# Designing a minibinder for protein-L-isoaspartate O-methyltransferase

The target is protein-L-isoaspartate O-methyltransferase from Alphaproteobacteria.

Target sequence: MSLKDDRAGRLILSLRRQGVTDARVLKAMESIDRAVFVHEKFLDQAWEDQALPIDCAQTISQPFIVGLMTQALDVQPRHRVLEIGTGSGYQCAVLSRMARFVYSVERYKSLLNEAENRLENPWDR

Starting binder sequence: MAPIKAFFSLNKKSDGKVSINVIKGDSGLEVIKDADKEEVKKALESYLGDFLSEEEIEEIVEEVMS

The predicted pose of the binder on its target:
Amino acid sequence: MSLKDDRAGRLILSLRRQGVTDARVLKAMESIDRAVFVHEKFLDQAWEDQALPIDCAQTISQPFIVGLMTQALDVQPRHRVLEIGTGSGYQCAVLSRMARFVYSVERYKSLLNEAENRLENPWDR
Amino acid sequence: MAPIKAFFSLNKKSDGKVSINVIKGDSGLEVIKDADKEEVKKALESYLGDFLSEEEIEEIVEEVMS
């Protein structure tokens, strides 16, 4: 996809214009393929700035919310980050590009298993 | 059930103290500076006590403080 690449770039520019200005956050979000974390039937919406359904009546958070919260958290490379609510694993993946360790906790076992498969990261739960 | 959204960014210093940035829900950033291990545990209990058991919180404290 060249269309996917264009959508990713336009999303990142939109986030920057909306106030997600930390270059480290934007680079991390650009480097993580959000489509990997989206249910197959919503793949054509993966790069839109909206929350999308996942299993267990949960959602993958809106990209703007992910960017804003990650920026506000002020993650530094040596920090350890605790995430409550792994969800799809998308924000965990973004945080993992910025922090030394990410500890992620999810109440729904099926969601956690799916997130771990997407992340392929031994530091995530 | 909607996802519980809480994030803790912990900076463990050489003296064993921890600075914690906390975001829960849509509330703004809260900062706890120079916490010792018991203060970290108390903070997690305050934010997560309804979500996690005492034992689960203690396990997390040991991992992030180690």

Every structure and binding outcome described here is computed rather than measured.

## Round 1

Q: In what direction, if any, would M1F move binding to the target?

A: Predicted binding stays about where it is. Neither side chain at this loop position holds a steady contact, although hydrogen bonds to target R78 and R107 disappear elsewhere. The starting design remains the reference, the best so far, on which each round builds.

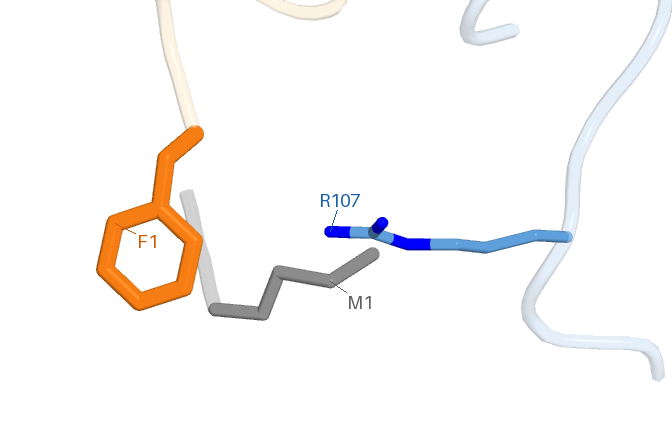
M1F with target R107, showing the old side chain in gray, the new in orange and target residues in blue. Throughout, dashed lines are the polar contacts of just the one model drawn; the text counts only contacts that most of the models share.

## Round 2

Q: Does F7L impair binding?

A: No, it improves predicted binding. On the binder's first strand, leucine keeps phenylalanine's contacts with target M69, L73 and E83 while giving up Q91 and L95. The smaller side chain may fit this largely hydrophobic patch comfortably, but the contacts do not explain the gain. F7L enters the reference.

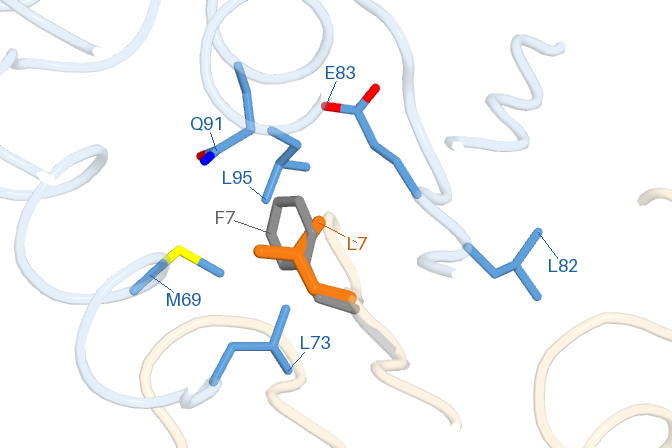
F7L among target M69, L73, E83, Q91 and L95.

## Round 3

Q: Together, P3D, F8Y, L48F and V64L would impair recognition of the target. True?

A: True, predicted recognition is impaired, and no reliable bound arrangement emerges. In the reference, binder F8 lies against target L82 and I84, and L48 on the binder's first helix also meets I84. Added polarity and bulk may disturb this cluster, but no single mutation can be blamed. None is kept.

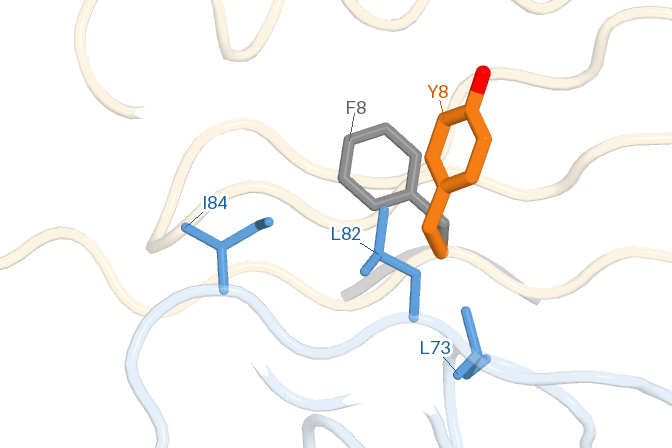
F8Y with target L73, L82 and I84.

## Round 4

Q: What's the verdict on K5L, A6G, F8M and L48V?

A: Neutral, with predicted binding about the same. Binder loop position 5 trades its salt bridge to target E83 and hydrogen bond to G85 for contact with M69. Binder G6 and M8 lose side-chain packing but keep their backbone hydrogen bonds to target I84 and L82, both of which binder V48 touches. A new salt bridge from binder E63 to target R80 may help offset the losses. The reference stands.

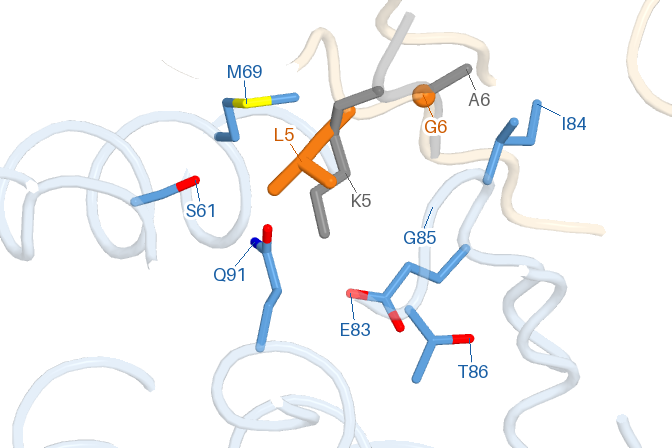
K5L and A6G near target M69, E83, I84 and G85.

## Round 5

Q: What do you predict S9A and N11D will do to target engagement?

A: Stronger engagement is predicted. On the first strand, A9 gives up a hydrogen bond to target H79 but still rests against L73. Binder D11 replaces a hydrogen bond to target R78 with a salt bridge. Pairing opposite charges plausibly drives the gain, though neither mutation is tested alone. Both join the reference.

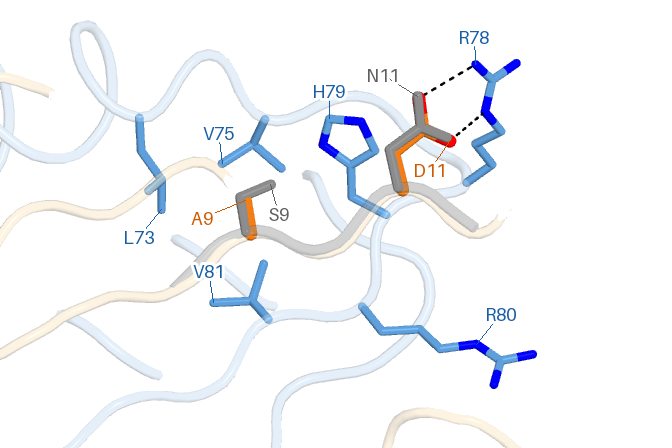
S9A and N11D beside target L73, R78 and H79.

## Round 6

Q: Which way, if any, would I4M and K5Q move binding?

A: Neither way, by prediction. Loop position 4 only grazes target I84 before and after. Binder Q5 loses lysine's salt bridge to target E83, hydrogen bond to G85 and packing against M69, leaving glancing contacts. Those interactions appear dispensable here. The reference is unchanged.

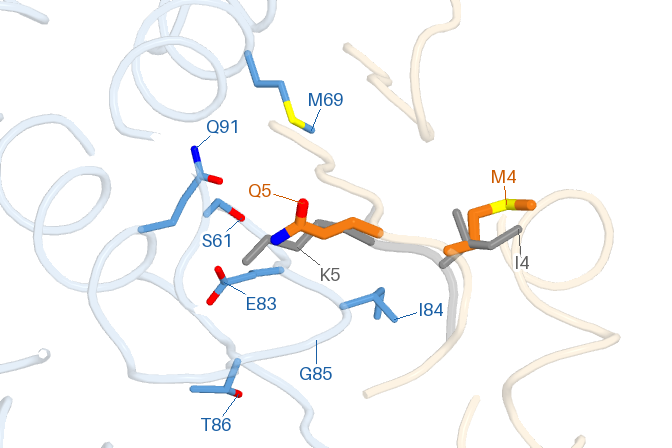
K5Q and I4M near target M69, E83, I84 and G85.

## Round 7

Q: Do F8L and L44E impair binding?

A: Yes, modelled binding is impaired. Binder L8 preserves both the backbone hydrogen bond and the packing with target L82, whereas E44, on the binder's first helix, loses its contact with that leucine. A charge in this hydrophobic cluster is the likelier cause, although the pair is not separated. Both are dropped.

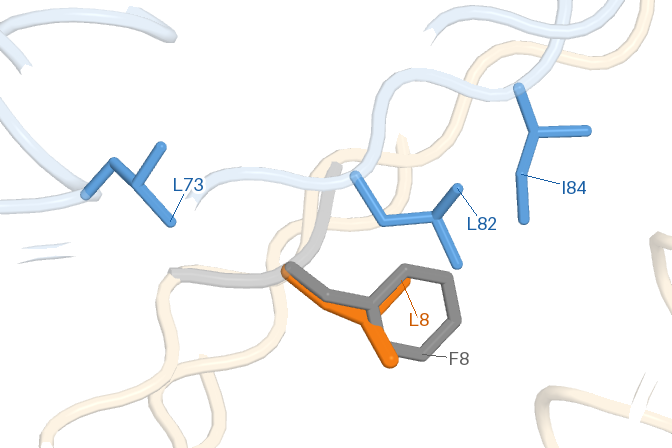
F8L with target L73, L82 and I84.

## Round 8

Q: I23V with E63K would impair recognition. True?

A: Not true; predicted recognition holds steady. On the second strand, the shorter V23 still reaches target M69, A72 and L73. On the second helix, position 63 leans on target Y103 with either charge, suggesting that its carbon chain makes the contact. Neither mutation is adopted here.

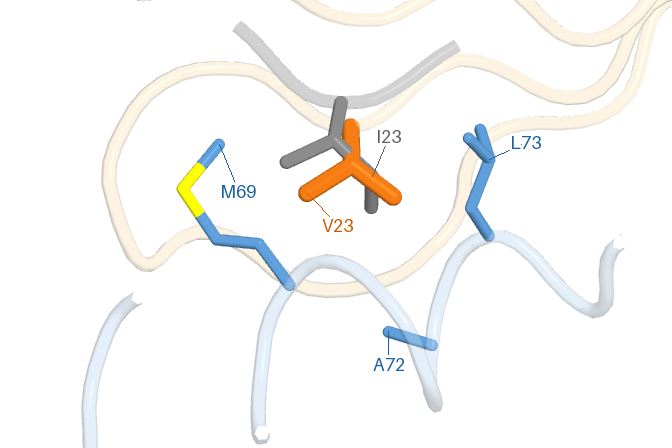
I23V against target M69, A72 and L73.

## Round 9

Q: What's the verdict on A6V?

A: Neutral, as computed binding hardly changes. Both residues touch target I84 and bond to its backbone, and binder F51 gains a hydrogen bond to target R107. Together with the earlier glycine, this suggests that the backbone matters most at this first-strand position. The reference stays.

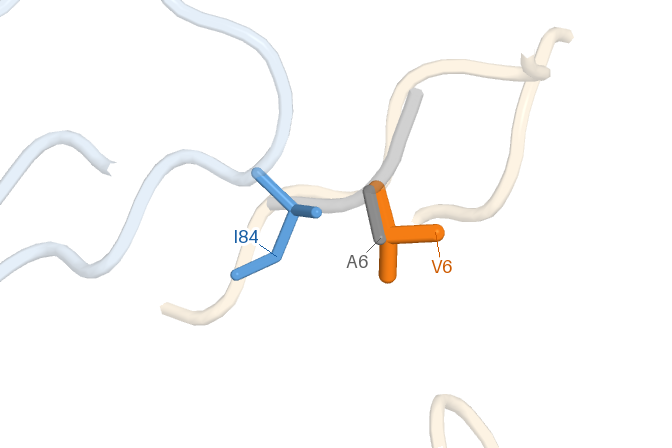
A6V beside target I84.

## Round 10

Q: What consequence would M1Y, L52W, V64E and S66E have for engagement?

A: Much weaker engagement is predicted. In the binder's loops, Y1 brushes target A57 and W52 settles against target V105. Binder positions 64 and 66 lose their backbone hydrogen bonds to target R80, although E64 gains a salt bridge to it and a hydrogen bond to target Y103. Binder I60 also leaves target L82, so the second helix may shift at a cost the new contacts cannot repay. All four are discarded.

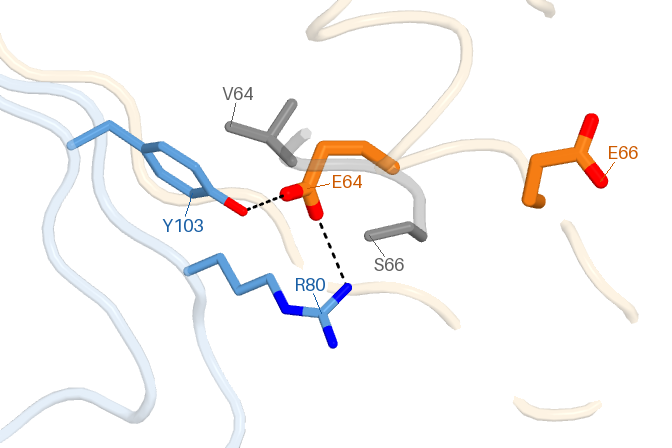
V64E and S66E with target R80 and Y103.

## Round 11

Q: In what direction, if any, would L7F move binding?

A: Predicted binding stays put. Phenylalanine keeps leucine's contacts with target M69, L73, E83 and Q91 and adds L95, without evident benefit. Leucine's advantage in round 2 therefore seems to depend on the surrounding sequence. The reference retains L7.

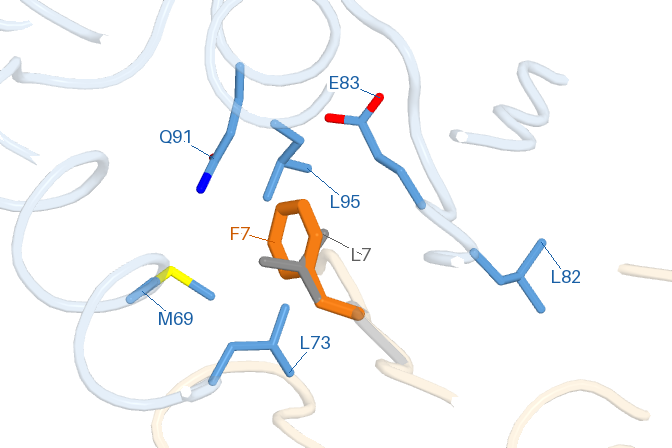
L7F among target M69, L73, E83, Q91 and L95.

## Round 12

Q: Do A6V, S19D, I23V and L29E impair binding?

A: No, predicted binding improves. Binder V6 keeps its backbone bond to target I84, V23 keeps its hydrophobic partners, and position 19 on the second strand still has no steady contact. On the third strand, E29 sits more firmly against target A72, while binder F8 and Y47 gain contact with target I84. The valines made little difference earlier, so the acidic residues or the combination may be responsible. All four enter the reference.

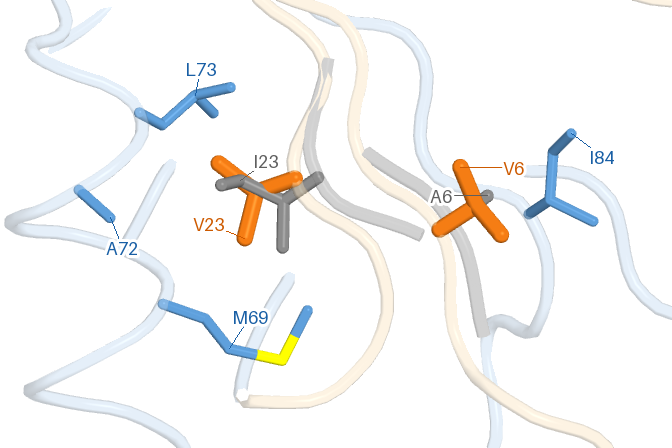
I23V and A6V with target M69, A72, L73 and I84.

## Round 13

Q: L10P, N21A, V64I and M65D would impair recognition. True?

A: True, predicted recognition falls sharply, and the binder cannot be placed with confidence. In the reference, binder L10 bonds to the backbone of target R80 and binder N21 to that of target L73, while positions 64 and 65 lie by target Y103 and R80. Proline lacks the amide hydrogen used in strand pairing, and alanine's side chain cannot hydrogen-bond, so either could contribute. Nothing carries forward.

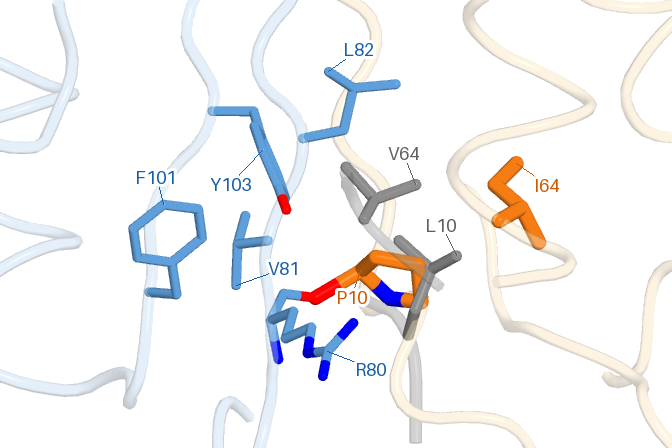
L10P and V64I near target R80, L82 and Y103.

## Round 14

Q: What's the verdict on L7F with K12L?

A: Unfavourable, with weaker predicted binding. F7 touches the same target residues as L7. Further along the strand, L12 removes a positive charge beside target R80 and gains a backbone hydrogen bond to R78. However, binder K5, F8 and L10 lose packing against target E83, I84 and R80, respectively, which may outweigh that relief. The reference stands.

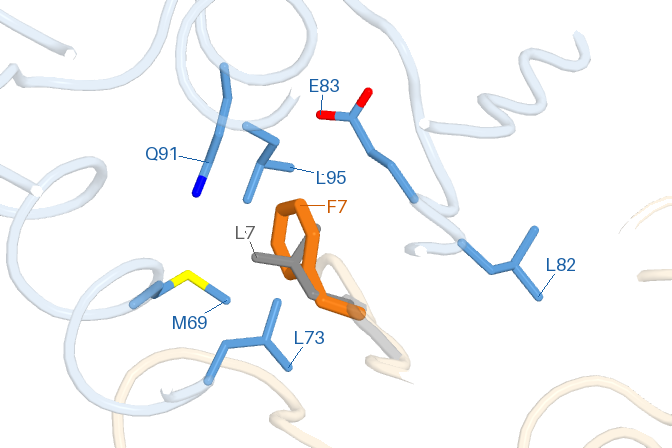
L7F surrounded by target M69, L73, E83, Q91 and L95.

## Round 15

Q: What do you predict for engagement with A2P, K12L and E63K?

A: Engagement is expected to strengthen. Loop residue P2 meets target I84, where alanine only skimmed Q58, and binder M1 gains contact with target R107. Binder L12 lies against target R80 without lysine's like charge and bonds through its backbone to R78, while binder K63 stays on target Y103. K12L and E63K brought no gain in earlier pairings, which hints at proline or a joint effect. All three join the reference.

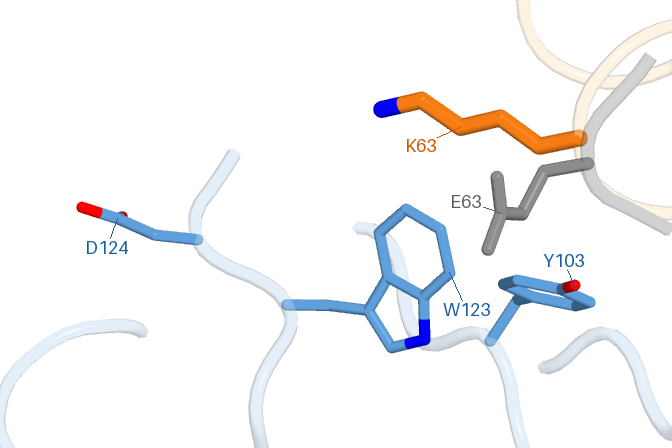
E63K with target Y103, W123 and D124.

## Round 16

Q: Which way, if any, would L10E move binding?

A: Steeply downward, by prediction. This first-strand position loses its backbone hydrogen bond to target R80, keeps no steady contact, and the binder docks differently. Glutamate's backbone could form the same bond, so its charged side chain probably unsettles a place suited to leucine. The mutation is rejected.

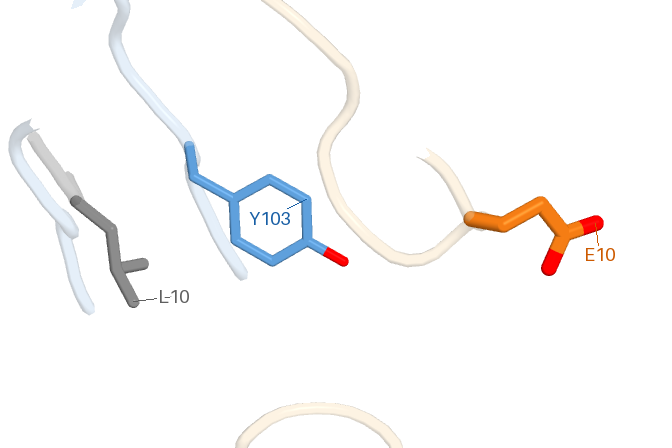
L10E with target Y103, the old binder overlaid on the new pose.

## What this target wants

The best design comes from round 15 and is predicted to bind far better than the start, with a confidently modelled interface. It carries A2P, A6V, F7L, S9A, N11D, K12L, S19D, I23V, L29E and E63K.

Final sequence: MPPIKVLFALDLKSDGKVDINVVKGDSGEEVIKDADKEEVKKALESYLGDFLSEEEIEEIVEKVMS

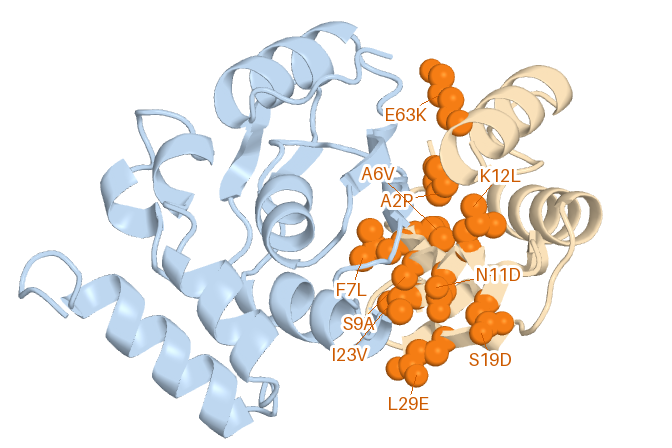
The final complex, with the target pale blue, the binder pale orange and side chains that differ from the start as orange spheres.

The predictions favor a binder strand whose positions 6, 8 and 10 pair with the backbone of target I84, L82 and R80. Modest hydrophobic side chains at binder positions 7, 9 and 23 cover the helical patch around target M69 and L73, while binder L44, L48 and I60 cover target L82 and I84. Binder V64 and S66 offer backbone hydrogen bonds to target R80.

At the edges, the favored combinations place aspartate at binder position 11 beside target R78, leucine at 12 beside target R80, and proline at 2 against target I84. Binder positions 5, 6 and 63 tolerate some variety.

The predictions argue most directly against glutamate at binder position 10. With less certainty, because these mutations come in groups, they also discourage proline at 10, an acid at 44, and acids at 64 and 66, even when a new salt bridge forms.